User: A leucine at a strand's edge, its backbone free to pair with another strand, marks this site on a DUF3842 family protein from a Tissierellia bacterium.

The target is: MKTILVIDGQGGRLGSELVEKLLKLEEEFELIGIGTNSLATQAMIKAGCNMCATGENPVVFNSKTADLIIGPIGIVIANSLLGEITPNMARAVGESPGKKILIPINKCDNFVIAAQTHNFKDLIDMAIEKVKQELA

The starting minibinder is: GRRGYVPFAWLQVFAELALEHGLALISRPADRNTADFELLDADGRRRTRRADLSEDPEDVFAEMLRQ

Structure prediction before any mutation:
């Protein structure tokens, strides 16, 4: 059984959408959701993720064994998401042996979200298809 | 073959470039000093390349954009 790790920060919008779409897949997997802050974590819990945690150490710990890591591209960039991604977090995710599937959403820093929603929705759907292929 | 991983500094540069161009980035370590990369845009265009991680990530990225 493969482990999928979803990491998100800020308001948790991407993470919650990823969780919703992943839970609709027919393939079997373990889902872990980690927020850089409690709001992001709660968003993923509300989306249906039962195995959630918050903070740096959960990211570092779970990145070592995840088969897939999904989130905004900033999770491999030190000090991204206005500093919510620590250098330790970015290093642990980037050096994980797992497959990274990274969405270019850092530029969705809250003031142009409505104008960009359609394009990122297509990217999210393509990312979910890549996950499905990996699970097959 | 020894399992590879993508060195953090290398991946960070590549990820920053993908972000600047609005591209989804898929990365998987391959053998030894290589990794597989895929860039996806919202129109569904895929660009793929296996890279030797001794290469300059900016050069790899630029080559992938020319595909």
């Amino acid at each position: 059984m493969k482990t999928i790790l979803v990491i998100d920060g800020q308001g948790g919008r991407l993470g919650s959408e990823l969780v919703e779409k992943l839970l609709k897949l027919e393939e079997e997997f373990e889902l872990i959701g980690i927020g850089t802050n409690s709001l992001a974590t709660q968003a993923m819990i509300k989306a249906g993720c039962n195995m959630c945690a918050t903070g740096e150490n959960p990211v570092v710990f779970n990145s070592k064994t995840a088969d897939l890591i999904i989130g905004p591209i900033g999770i491999v960039i030190a000090n991204s998401l206005l500093g919510e991604i620590t250098p330790n977090m970015a290093r642990a995710v980037g050096e994980s042996p797992g497959k990274k599937i990274l969405i270019p959403i850092n530029k969705c820093d809250n003031f142009v979200i409505a104008a960009q929603t359609h394009n990122f929705k297509d990217l999210i759907d393509m990312a979910i298809e890549k996950v499905k292929q990996e699970l097959a | 073959g020894r399992r590879g991983y993508v060195p953090f500094a290398w991946l960070q540069v590549f990820a920053e470039l993908a972000l600047e161009h609005g591209l989804a980035l898929i990365s998987r370590p391959a053998d030894r000093n290589t990794a597989d990369f895929e860039l996806l845009d919202a129109d569904g265009r895929r660009r793929t390349r296996r890279a030797d991680l001794s290469e300059d990530p900016e050069d790899v990225f630029a080559e992938m954009l020319r595909q």

How do they fit together?

Model: That leucine is the target's L102. The binder's first strand pairs with it and K100, while the binder's first helix covers target residues I73, V76 and I77. All structures and binding changes here are a model's predictions, not observations. Below, positions up to 67 are the binder's, and higher ones the target's.

User: What do V6→I and A24→I do?

Model: This mutant is predicted to improve binding and becomes the baseline. Alanine at strand position 24 hardly reached the target, whereas isoleucine rests against P104, L123 and M126. Loop residue 6 stays peripheral, and a few contacts elsewhere lapse. Filling that hydrophobic patch probably helps, though neither substitution appears alone.

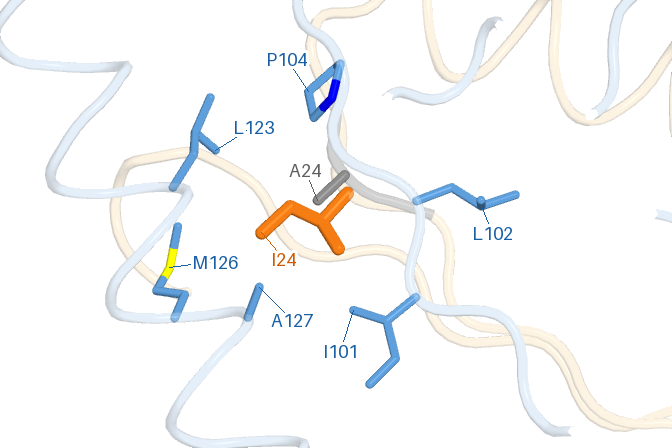
A24→I near P104, L123 and M126, with the old side chain gray, the new one orange and target residues blue. Here and below, any dashes link polar atoms that lie close in one sampled model; the description keeps to bonds found in a majority of the models.

User: And L19→M with L23→V?

Model: The predicted effect is neutral, so the baseline stays. Methionine covers I73 and P104 from the helix as leucine did, and loop position 23 remains marginal.

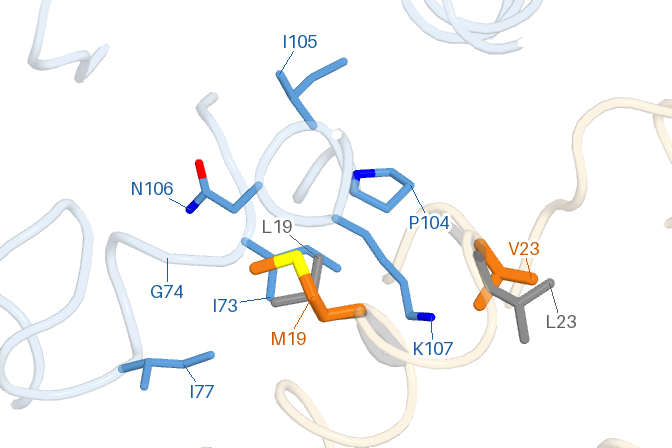
L19→M and L23→V near I73 and P104.

User: What about A15→L and P29→M?

Model: The calculation strongly disfavors them, and no reliable pose emerges. Helix residue A15 sat against I77, and strand residue P29 against P97. Leucine may be too bulky there, but either substitution could be responsible.

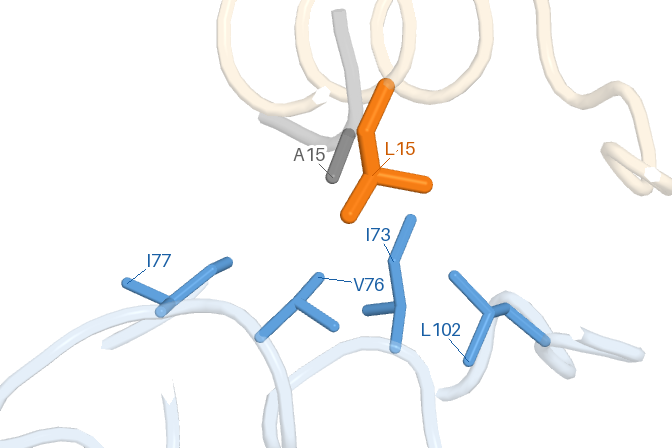
A15→L near I73, V76 and I77.

User: How do G22→M, P29→R and A42→M fare?

Model: They match the baseline in silico and are dropped. In the loops, M42 gains contact with N119, D122 and L123, while M22 only grazes the target. R29 trades P97 packing for a hydrogen bond to the E95 backbone. Extra contact need not bring a gain.

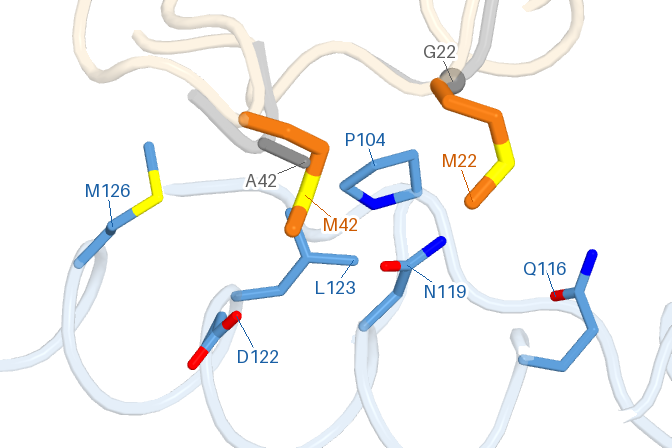
A42→M and G22→M near P104, N119, D122 and L123.

User: Take F8→W, E16→R and E38→A.

Model: Predicted binding is about unchanged. On the helix, W8 retains phenylalanine's contacts with A90, R91 and E95, reaches A78 and hydrogen-bonds to the V76 backbone, while R16 still meets I77. The second strand loses E38's salt bridge to K130, so that bridge is perhaps dispensable or compensated.

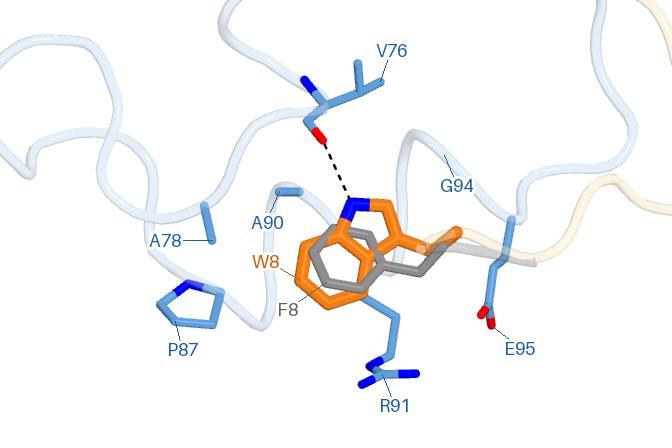
F8→W near V76, A78, A90 and R91.

User: What follows from L23→M, I24→Q and E38→R?

Model: This mutant is far less likely to bind, by the model, which cannot place it reliably. Plausibly, polar glutamine suits I24's hydrophobic patch poorly, and arginine repels K130, which glutamate attracted.

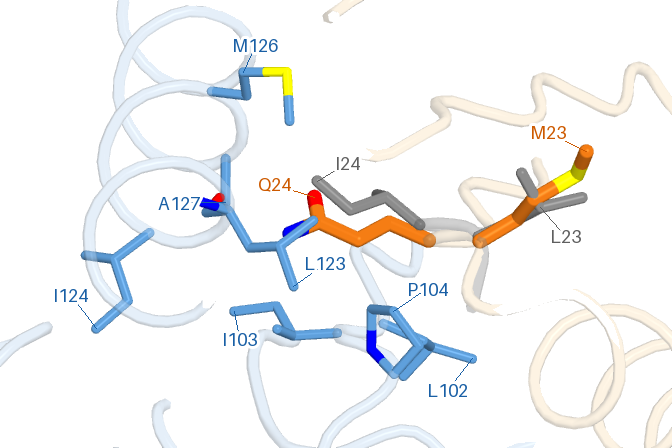
I24→Q and L23→M near P104, L123 and M126, overlaid on the earlier pose.

User: And A18→R with I26→N?

Model: The predicted effect is strongly negative, again without a dependable pose. Strand residue I26 lay against K99, I101 and K130, and asparagine offers less hydrophobic surface. Arginine might also crowd the helix near I73 and P104, which A18 only brushed.

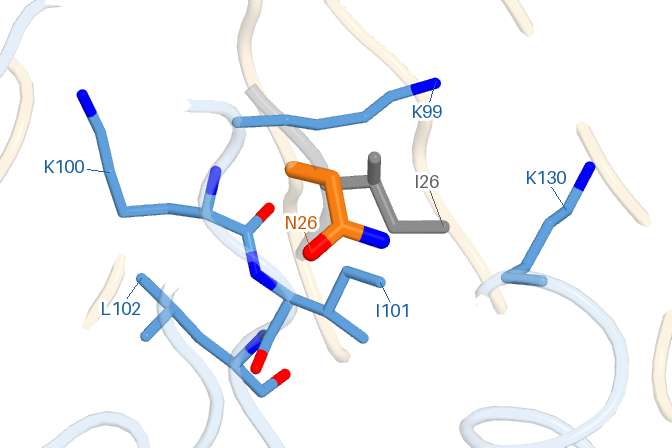
I26→N near K99, I101 and K130, overlaid on the earlier pose.

User: What of F8→H and Q12→E?

Model: The calculation has no clear preference. Histidine keeps a ring against A90, R91 and E95 and adds a hydrogen bond to the V76 backbone. Helix residue 12 keeps its I77 contact and its hydrogen bond to the A78 backbone.

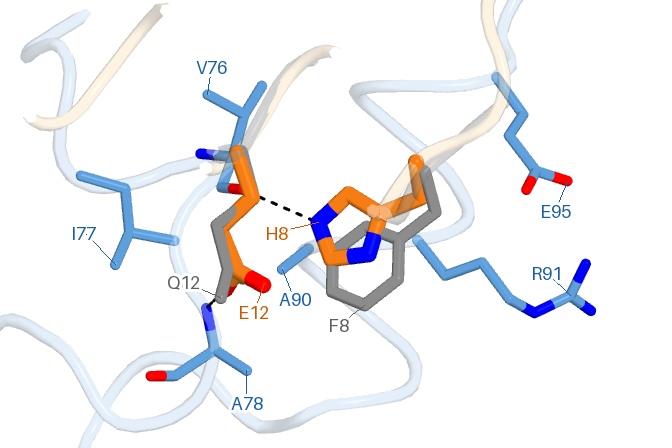
F8→H and Q12→E near V76, I77, A78 and R91.

User: How about L23→A and L25→F?

Model: They underperform in silico. F25 preserves the strand's backbone pairing with L102 and adds I73, while position 23 stays marginal. The contacts don't explain the decline.

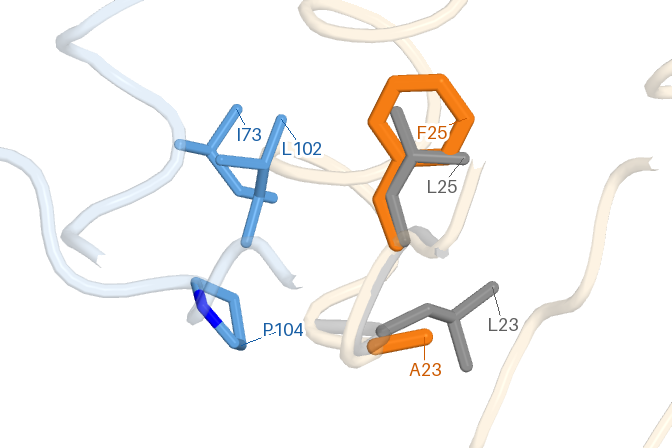
L25→F and L23→A near I73, L102 and P104.

User: What happens with Y5→V, R28→D and L40→I?

Model: The calculation favors this mutant, which becomes the baseline. Strand residue R28 formed a salt bridge with E134 but sat beside positively charged K99. Aspartate gives up that bridge and forms one with K99. I40, on the second strand, now rests against K130, and loop residue V5 keeps tyrosine's E95 contact. Relieving repulsion is a plausible cause, though it isn't isolated.

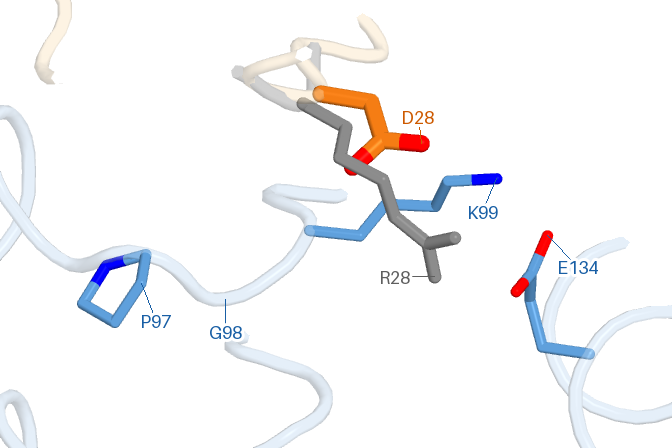
R28→D near K99 and E134.

User: And F8→H with Q12→E on this baseline?

Model: Again the predicted effect is neutral. Histidine hydrogen-bonds to the backbones of V76 and A90, and glutamate preserves glutamine's contacts. The added bonds bring no evident advantage.

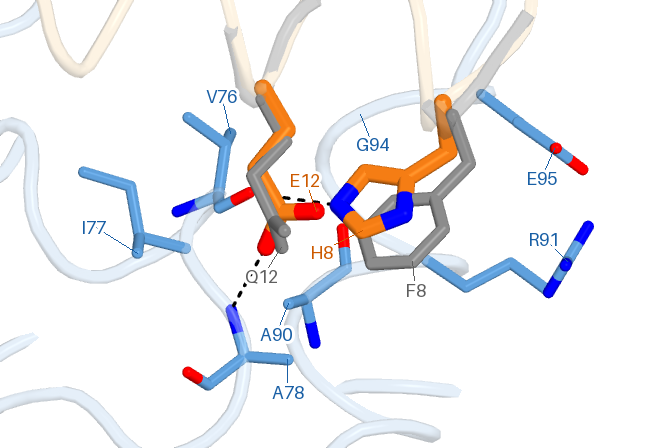
F8→H and Q12→E near V76, A78 and A90.

User: Consider L25→V, D28→E and A42→G.

Model: The mutant is about as likely to bind, by the model, and the baseline stands. Valine maintains the L102 pairing, glutamate still bridges to K99, and position 42 remains peripheral. Either acid seems to serve at 28.

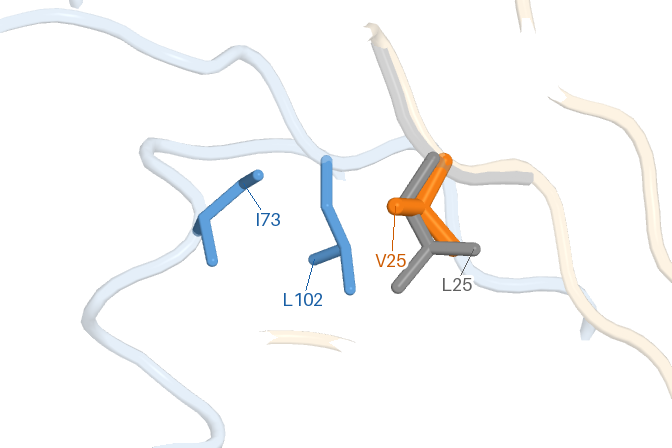
L25→V near I73 and L102.

User: What about L11→W, Q12→W and P29→F?

Model: They are predicted to impair binding severely. Helix residue L11 nestled against V76 and G94, but tryptophan merely skims G94. W12 loses the A78 hydrogen bond, F29 only grazes P97, and D28's salt bridge disappears. The large rings may keep the binder from seating.

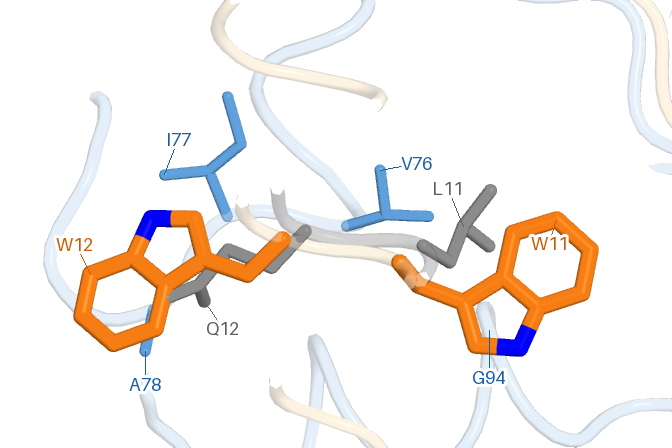
L11→W and Q12→W near V76, I77, A78 and G94.

User: And L19→F, L25→M and P29→E?

Model: The calculation disfavors them. F19 adds N106 and M25 retains the L102 pairing, but E29 loses proline's close fit with P97. The D28 salt bridge and F8's contact with E95 also vanish, which may outweigh the addition.

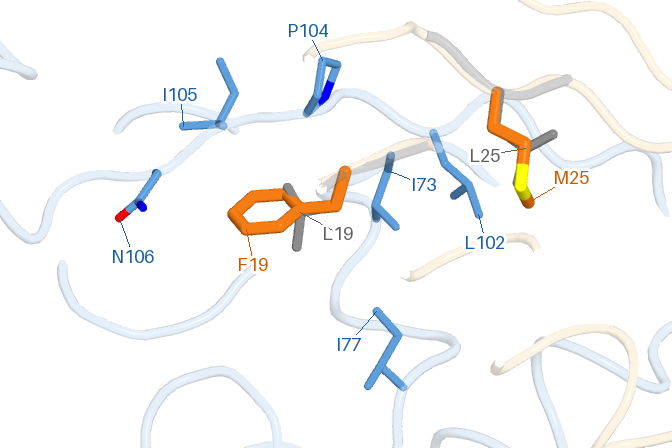
L19→F and L25→M near I73, L102, P104 and N106.

User: What do Q12→E and E16→R do?

Model: They perform like the baseline in silico. Both still touch I77, and E12 keeps the A78 hydrogen bond, suggesting that these helix positions tolerate changes in charge.

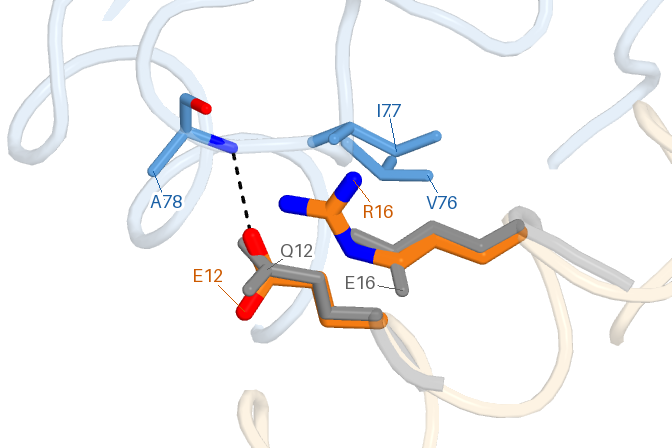
Q12→E and E16→R near I77 and A78.

User: How do F8→I, L25→I and P29→R fare?

Model: The predicted effect is negative. I8 gains V76 but loses E95, I25 adds I73, and R29 stays against P97. Arginine at 29 was tolerated in an earlier combination, so the missing ring at 8 or the reshaped residue 25 may matter more.

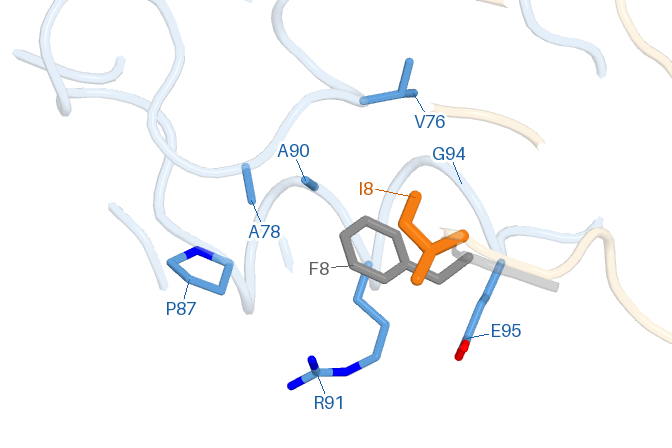
F8→I near V76, A90, R91 and E95.

User: Take L23→F, L25→W and D28→W.

Model: This mutant underperforms badly in silico. W28 touches K99 but cannot form a salt bridge, and F23 stays marginal. W25 extends to I73 and V76 while I24 loses P104, so its bulk may displace the neighboring residue.

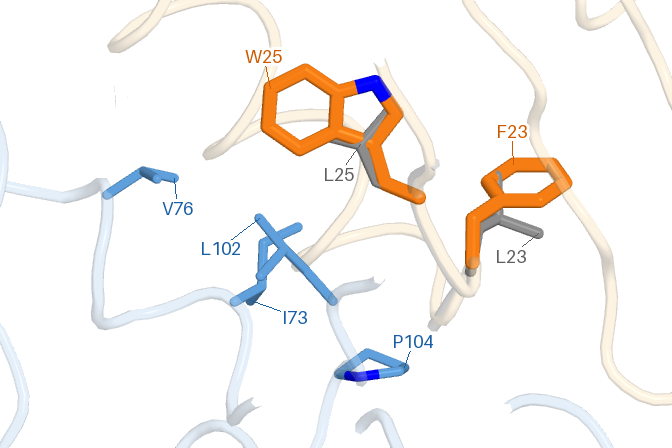
L25→W and L23→F near I73, V76, L102 and P104.

User: And L23→W, L25→M and I40→F?

Model: They are predicted to impair binding. W23 remains peripheral and M25 still pairs with L102, but F40 loses isoleucine's steady contact with K130. That loss may contribute, as may methionine, present in another disfavored mutant.

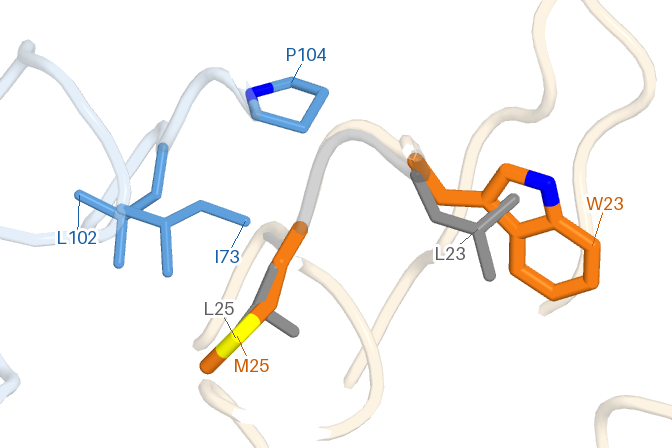
L25→M and L23→W near I73, L102 and P104.

User: What about I6→L, F8→W and L23→Q?

Model: Predicted binding stays about level, so the baseline remains. Tryptophan again adds A78 and a hydrogen bond to the V76 backbone, while both loop positions hardly meet the target.

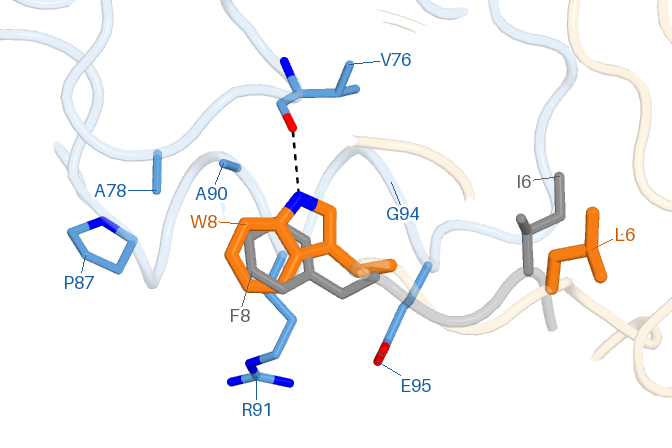
F8→W and I6→L near V76, A78, G94 and E95.

User: Which design comes out best?

Model: The one carrying Y5→V, V6→I, A24→I, R28→D and L40→I. It outperforms the start in silico, with a confidently modelled interface.

Its sequence is: GRRGVIPFAWLQVFAELALEHGLILISDPADRNTADFELIDADGRRRTRRADLSEDPEDVFAEMLRQ

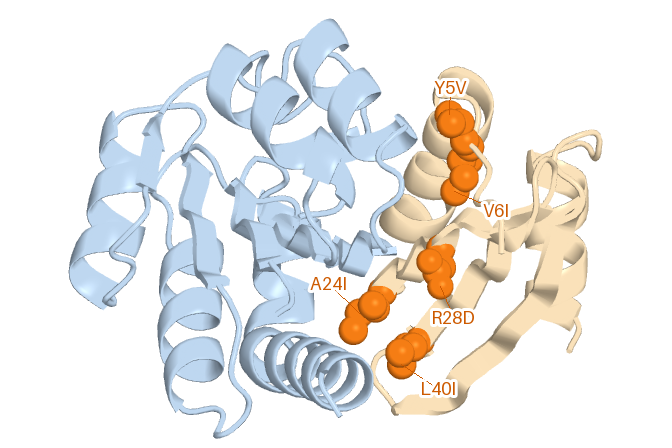
The final complex, with the target pale blue, the binder pale orange and changed side chains as orange spheres.

User: What does this target want from a binder?

Model: The predictions favor a strand paired through binder positions 25 and 27 with the target's L102 and K100. Along it, they favor isoleucine at 24 against P104, L123 and M126, leucine or valine at 25, a hydrophobic residue at 26 against I101, and an acid at 28 facing K99. Isoleucine at 40 suits the surface of K130.

On the helix, they favor an aromatic ring at 8 against A90 and R91, leucine at 11, glutamine or glutamate at 12 bonding to the A78 backbone, alanine at 15, and leucine or methionine at 19.

They argue against added bulk at 11, 12, 15 and 25, polar residues at 24 and 26, and positive charges facing K99 or K130. Since substitutions always came in groups, these preferences are inferences.